Scientist: The target is RNA 2',3'-cyclic phosphodiesterase from Syntrophoarchaeum: MSDKIRAFIAVDMPIEIQTAIRDLQQGLNISGVKPVNPSLIHVTLKFLGETPQKKIEKVCRVLDSIDVPRFEVHVKGVGVFPKLKNPRVVWVGLEDDSNLQQIVGMLEEDLSKLGFERERKKFSSHLTIARVKRAGKEEQLMVADFVRNNSDFNAGTVLINEVKLKKSVLTPQGPIYSDIHTKELK

The starting minibinder is: GEREKLVKRIGEEISKDILRDMKEIIRETDLTLSNASAIADGFIQQSVDPYPNILTEENPRNLAEFLMKELKKLLKEVIKEKEKEKKKKQ

Backbone model:
Amino acid sequence: MSDKIRAFIAVDMPIEIQTAIRDLQQGLNISGVKPVNPSLIHVTLKFLGETPQKKIEKVCRVLDSIDVPRFEVHVKGVGVFPKLKNPRVVWVGLEDDSNLQQIVGMLEEDLSKLGFERERKKFSSHLTIARVKRAGKEEQLMVADFVRNNSDFNAGTVLINEVKLKKSVLTPQGPIYSDIHTKELK
Amino acid sequence: GEREKLVKRIGEEISKDILRDMKEIIRETDLTLSNASAIADGFIQQSVDPYPNILTEENPRNLAEFLMKELKKLLKEVIKEKEKEKKKKQ
Repeated sequence: MSDKIRAFIAVDMPIEIQTAIRDLQQGLNISGVKPVNPSLIHVTLKFLGETPQKKIEKVCRVLDSIDVPRFEVHVKGVGVFPKLKNPRVVWVGLEDDSNLQQIVGMLEEDLSKLGFERERKKFSSHLTIARVKRAGKEEQLMVADFVRNNSDFNAGTVLINEVKLKKSVLTPQGPIYSDIHTKELK
Repeated sequence: GEREKLVKRIGEEISKDILRDMKEIIRETDLTLSNASAIADGFIQQSVDPYPNILTEENPRNLAEFLMKELKKLLKEVIKEKEKEKKKKQ
């Protein structure tokens, strides 16, 4: 019997952003492209993995110590990983993310004291909106056209007023996410 | 048995495919281990979906845990290799 929770720290997107992304995803009706359910779209700040229940309580206290007031980010831009010639992930960007970078920095410092591995690189924020599986060359070109045709995508600003610790349970029907803890930003 | 050998072979194919994609993503993009791990987790979800009759509910979780553990180890190695290559070029 496992006493570990598969956990990550994230910022959820509000319904207006989910709606904008759902509308954008209509252009991704392409064979081999699987859109992400908009209600599951989030920015992952820290991936914890399988974490003992005792450590989860300590992580909750780390979240509670976040002292960054609520802030806005701009949800705009479309891109892919790794590159347009071979797209595997389609994403939407986040701009003016300096407060997210500040929160990530605080998390890195405090979580390293709990034994979570520290990052060496600057955090890069994005929202995964689709994954590409076994697409042929024509379908890959269609994804590239989608990115080019939506380069002006702008869902506007969003107020970030919560940071969450989430639980992930992987099922044959997809991931089930639930909130373990929510830190409200003032 | 034959079922266990099939599950192991499916796991090895999934690992190989995901690792190939992640290596290219990491080499082309500056990502944290957390960013890369989250992306790999999404690929694991996509990869186990087509095998419902071979996998039980417990099997998808066990396979995903094994895959992420192995992939996280390999992702650390690739990120370190990329960092060394950047320092050499500078």

All structures and outcomes here are computed predictions, untested by experiment.

The first mutant is D49E. The binder's Asp49, in helix 2, forms a salt bridge with the target's Lys34. True or false: D49E makes it a weaker binder.

Colleague: False, it is predicted to bind far more strongly, and this mutant becomes the baseline. Glu49 keeps the bridge to Lys34, and the binder's Glu57 gains a contact with target Thr171. The extra methylene may let the charges meet more comfortably, though the contacts hardly explain so large a gain.

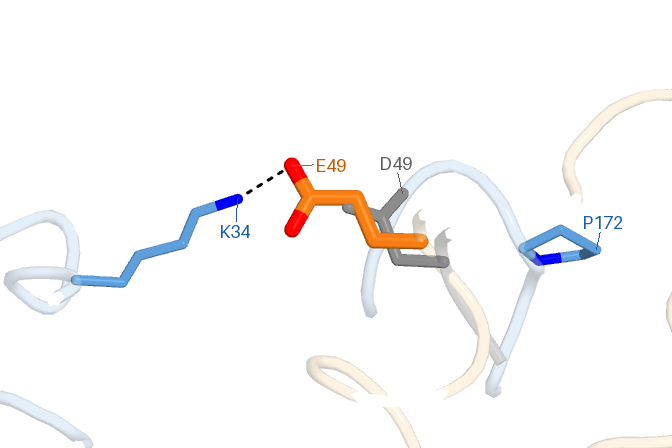
D49E near target Lys34 and Pro172, with the old side chain in gray, the new one in orange and target residues in blue. The close-ups each come from a single predicted structure, whose polar contacts are dashed; the discussion ignores those that don't recur across predictions.

Scientist: Binder Thr32, in the loop before helix 2, rests against target Glu119 and Lys121. Is T32W harmful or helpful?

Colleague: Very harmful, by the prediction, so Thr32 stays. The mutant cannot be placed reliably on the target, which leaves no new contacts to interpret. Perhaps the indole is too bulky for a loop lying this close to the target.

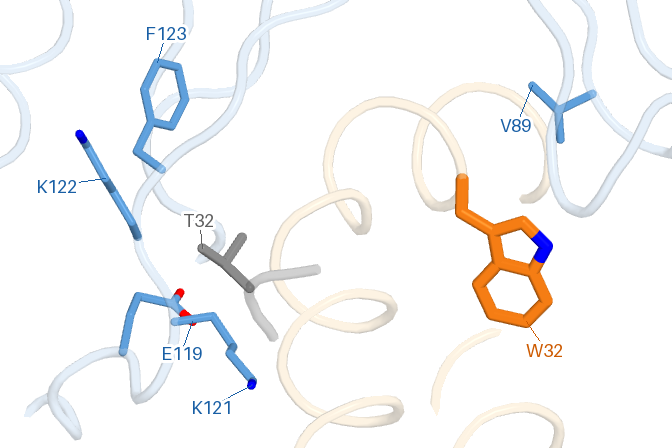
T32W, overlaid on the baseline's pose, with target Val89, Glu119, Lys121, Lys122 and Phe123.

Scientist: In helix 3, binder Glu65 lies against target Glu50, another negative charge. What does E65K do to the strength of the complex?

Colleague: Nothing notable in the model, and the baseline stands. Lys65 still touches Glu50 but forms no salt bridge with it. The neighboring like charges seem to cost little, possibly because water screens them.

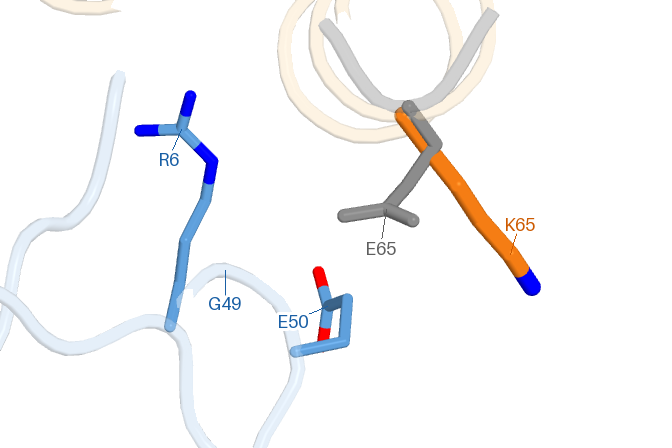
E65K with target Arg6, Gly49 and Glu50.

Scientist: Further along helix 3, binder Lys76 sits against the similarly charged Arg120 of the target. Is the binder worse than the baseline after K76L?

Colleague: Yes, it is predicted to bind far worse, so Lys76 is kept. Leu76 only grazes target Glu117. Elsewhere, binder Ile25 trades target Phe81 for Arg88, and binder Glu24 and Glu57 lose their packing against target Pro82 and Thr171. The lysine's charge may help position the binder near Glu117, with which it pairs in the starting design.

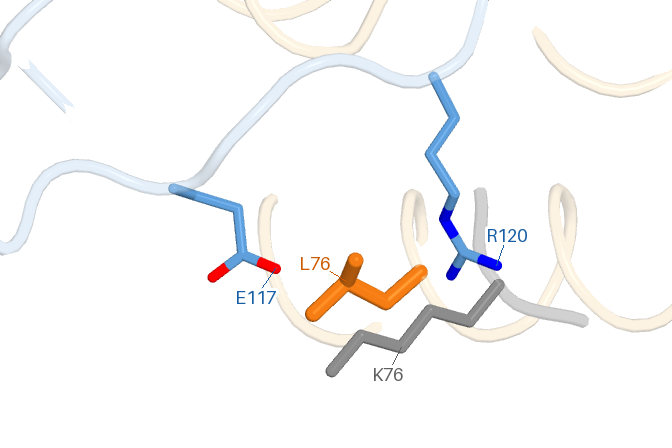
K76L with target Glu117 and Arg120.

Scientist: Binder Ala64, also in helix 3, just brushes target Arg6 and Leu170. What would you anticipate for binding with A64T?

Colleague: A predicted decline, so alanine stays. Thr64 presses on Arg6, and some contacts appear elsewhere, but binder Ser34 loses its packing against target Phe47 and its side-chain hydrogen bond to Glu119. The branched side chain may nudge the binder out of its seat, and threonine also suits a helix less well than alanine.

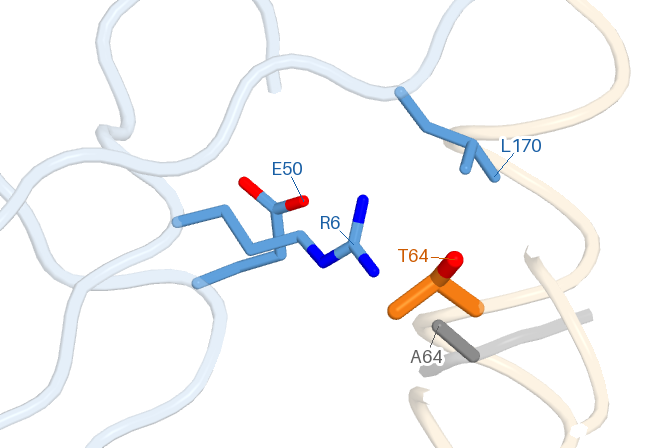
A64T with target Arg6, Glu50 and Leu170.

Scientist: Binder Gln46, in helix 2, leans on target Lys133. True or false: Q46D weakens binding.

Colleague: False, modelled binding strengthens, and Q46D joins D49E in the baseline. Asp46 forms a salt bridge with target Arg131, touches Lys34 and makes a backbone hydrogen bond to Lys133. The backbone of binder Gly42 now bonds to Arg131 too. A carboxylate probably suits this basic patch better than a neutral amide does.

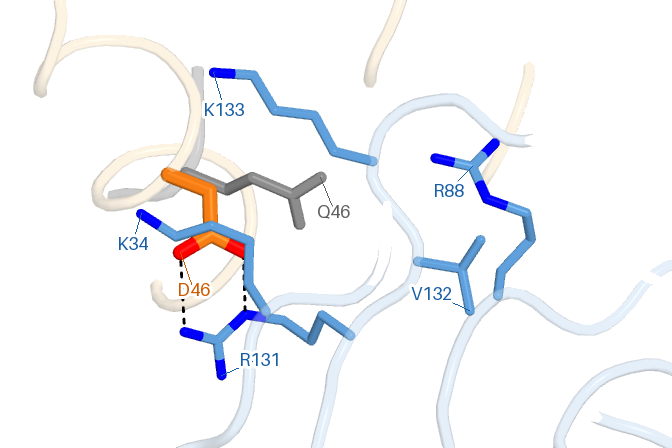
Q46D with target Lys34, Arg88, Arg131, Val132 and Lys133.

Scientist: In this baseline, binder Glu65 pairs with target Arg6 and hydrogen-bonds to the backbone of Glu50, while still lying against that residue's like charge. Is E65Q harmful or helpful?

Colleague: Neither, going by the prediction, so Glu65 remains. Gln65 touches Glu50 without the bridge or the hydrogen bond, and binder Ile44 reaches target Leu170. Lost attraction may offset relieved repulsion, but taken with E65K, this suggests that charge matters little here.

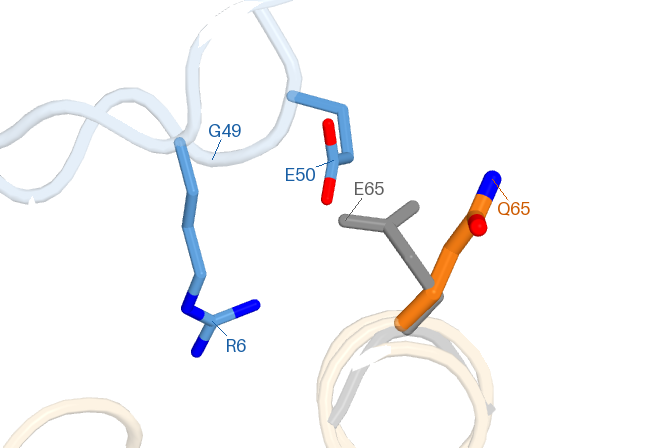
E65Q with target Arg6, Gly49 and Glu50.

Scientist: Binder Asp41, in helix 2, makes a salt bridge with target Arg6 and contacts Phe47. What does D41F do to the strength of the complex?

Colleague: It is expected to weaken it, and Asp41 is retained. Phe41 lies against Arg6 and Phe47 but cannot replace the salt bridge. Binder Asp30 also loses its bridge to target Lys121, and binder Ser34 loses its packing on Phe47 and a hydrogen bond to target Glu119. Aromatic bulk seems a poor exchange for charge pairing here.

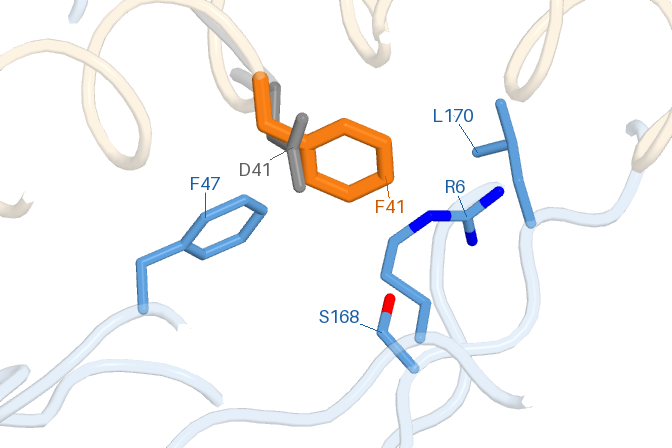
D41F with target Arg6, Phe47, Ser168 and Leu170.

Scientist: Binder Glu24, in helix 1, touches target Pro82 and hydrogen-bonds to Asn86. Leu31, in the binder's following loop, rests on target Phe81. Is E24D+L31E a worse binder than the baseline?

Colleague: Yes, far worse in the prediction, and neither substitution is kept. No trustworthy bound arrangement emerges. Putting a charge against Phe81 is a plausible cause, but the shorter Asp24 might also fall short of Asn86, and this mutant cannot separate the two.

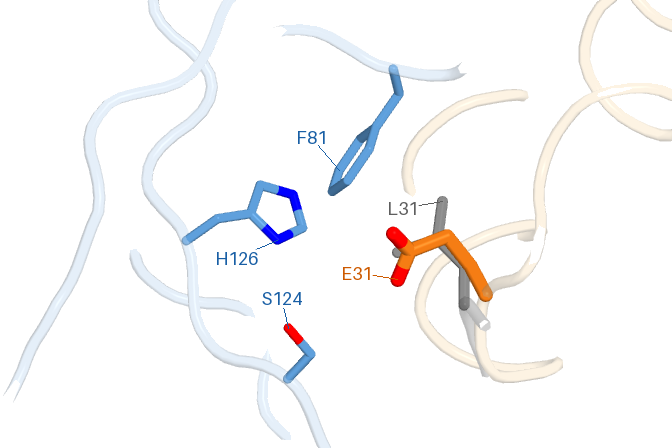
L31E with target Phe81, Ser124 and His126.

Scientist: Binder Ala36, in helix 2, has no consistent contact with the target. What outcome would you anticipate from A36M?

Colleague: Essentially no change in computed binding, so the baseline holds. Met36 finds no lasting partner on the target either, although binder Val48 picks up target Pro172. The larger side chain is presumably tolerated because it lies outside the interface.

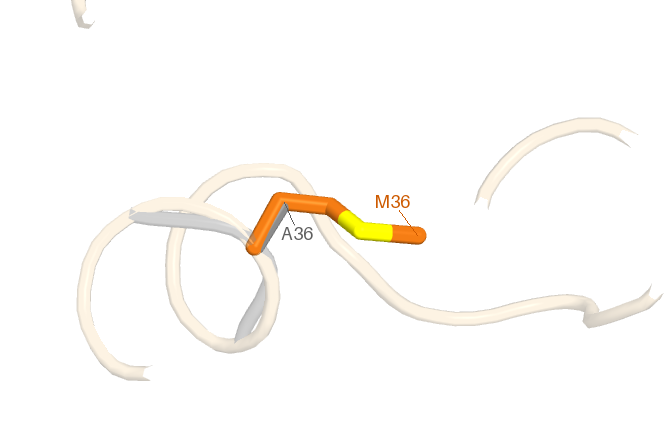
A36M, with no target residue near enough to be drawn.

Scientist: Binder Glu57, early in helix 3, contacts target Thr171. True or false: E57N makes the binder weaker.

Colleague: False; its predicted binding barely shifts, and Glu57 stays. Asn57 still meets Thr171. Binder Val48 gains target Pro172, while binder Arg61 stops packing against target Glu50. The Thr171 contact appears to need neither glutamate's charge nor its length.

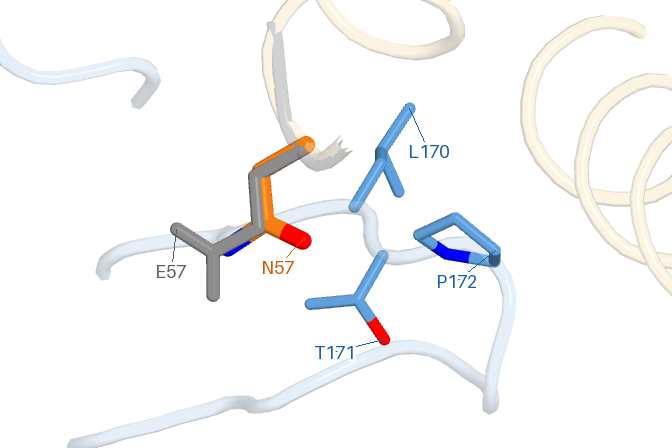
E57N with target Leu170, Thr171 and Pro172.

Scientist: In helix 2, binder Ser34 nestles against target Lys46 and Phe47, hydrogen-bonding to the Phe47 backbone and to Glu119. Binder Phe43 lies on target Arg88 and Arg131. Is S34H+F43Y harmful or helpful?

Colleague: Harmful, apparently, with a large predicted drop, so both are left behind. His34 touches Lys46, Phe47 and Glu119 but has none of serine's hydrogen bonds. Tyr43 stays on Arg131 and bonds to the backbone of target Arg88 and Val132, while binder helix 1 shifts its contacts around target Phe81 and Pro82. I suspect the lost serine network, though neither substitution is tested alone.

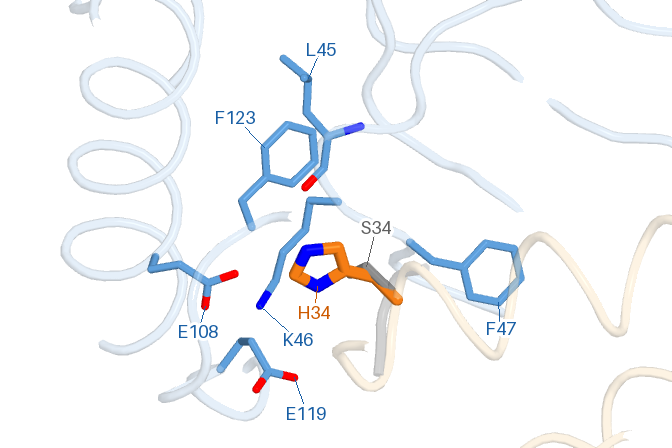
S34H with nearby target residues, including Lys46, Phe47, Glu119 and Phe123.

Scientist: In helix 3, binder Pro60 sits on target Leu170, Thr171 and Pro172, and binder Met68 on target Phe47 and Gly49. Is the binder worse than the baseline after P60V+M68D?

Colleague: No, it is predicted to bind better, and both substitutions enter the baseline. Val60 keeps proline's partners, while Asp68 stays against Phe47 and adds a salt bridge to target Arg6. Binder Asp41 leaves Phe47 and gains a hydrogen bond to target Tyr177. Another acid beside Arg6 may help, as may valine's less constrained backbone, but the credit belongs to the pair.

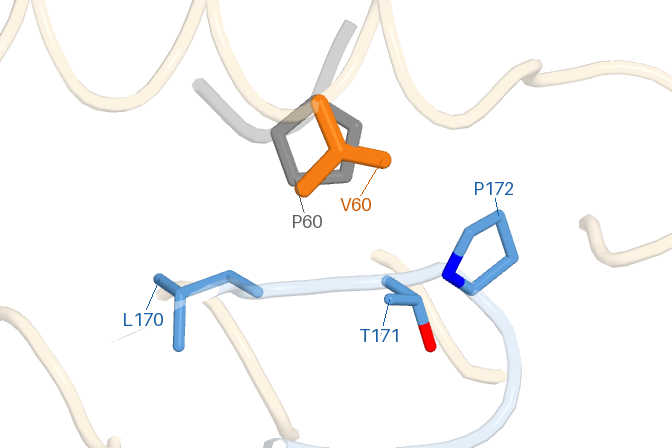
P60V with target Leu170, Thr171 and Pro172.

Scientist: Binder Ser34 still holds target Lys46, Phe47 and Glu119, and binder Pro52, in the loop after helix 2, skims target Pro172 and Gln173. What would you anticipate from S34T+P52A?

Colleague: Essentially no change in predicted affinity, so neither is adopted. Thr34 preserves serine's hydrogen bonds and also touches target Thr44, and Ala52 settles against Pro172. Meanwhile, binder Asp41 loses target Leu170 and Tyr177. The contrast with the histidine mutant suggests that a small hydroxyl side chain suits position 34, though both results come from paired substitutions.

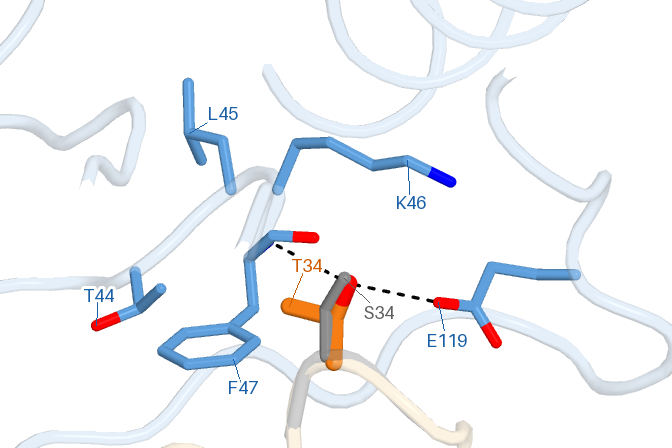
S34T with target Thr44, Leu45, Lys46, Phe47 and Glu119.

Scientist: Binder Asp30, in the loop before helix 2, forms a salt bridge with target Lys121, as binder Glu49 does with target Lys34. True or false: D30E+E49Q weakens binding.

Colleague: False; modelled binding hardly moves, and the baseline is unchanged. Glu30 keeps the bridge and also lies along Lys121, whereas Gln49 gives up its bridge and only brushes target Lys34 and Pro172. A gain and a loss may cancel, or both effects may be small.

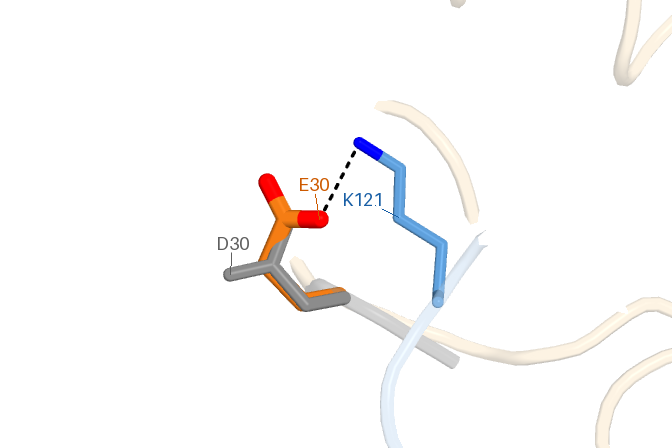
D30E with target Lys121.

Scientist: Which design comes out best overall?

Colleague: The one carrying D49E+Q46D+P60V+M68D. It is predicted to bind far better than the start, with a confidently modelled interface. Its sequence is: GEREKLVKRIGEEISKDILRDMKEIIRETDLTLSNASAIADGFIQDSVEPYPNILTEENVRNLAEFLDKELKKLLKEVIKEKEKEKKKKQ

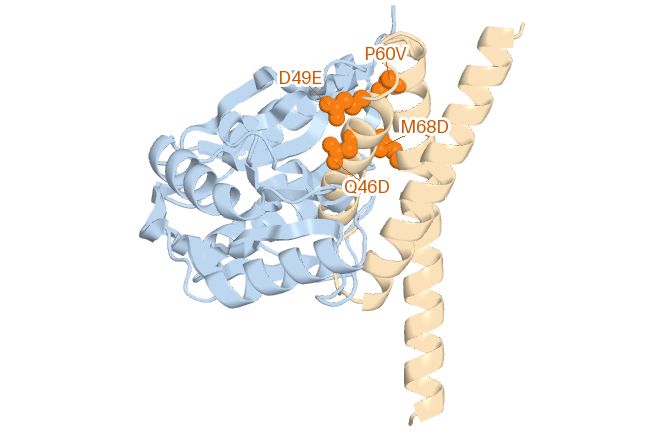
The whole final complex, with the target in pale blue, the binder in pale orange and side chains that differ from the start as orange spheres.

Scientist: So what does this target want from a binder?

Colleague: The predictions favor acids facing its basic residues. Binder Asp46 and Glu49 serve the target's Lys34 and Arg131 patch, and binder Asp41 and Asp68 share target Arg6. Binder Asp21 and Asp30 pair with target Arg88 and Lys121, respectively. The charges reverse at target Glu117, which meets binder Lys72 and Lys76.

They also favor a small hydroxyl side chain at binder position 34, bonding to the target's Phe47 backbone and Glu119. Nonpolar packing comes from binder Ile25, Leu31 and Ile39 around target Phe81, binder Phe43 by target Val89, and binder Val60 along target Leu170 to Pro172, though most of that rests on modelled contacts rather than isolated substitutions. Binder positions 36, 57 and 65 tolerate the changes tried.

On the binder, the predictions argue against added bulk at Thr32 or Ala64, and against hydrophobic replacements for Asp41 or Lys76. Less certainly, because the evidence comes from paired substitutions, they disfavor a charge at position 31 and a ring at position 34.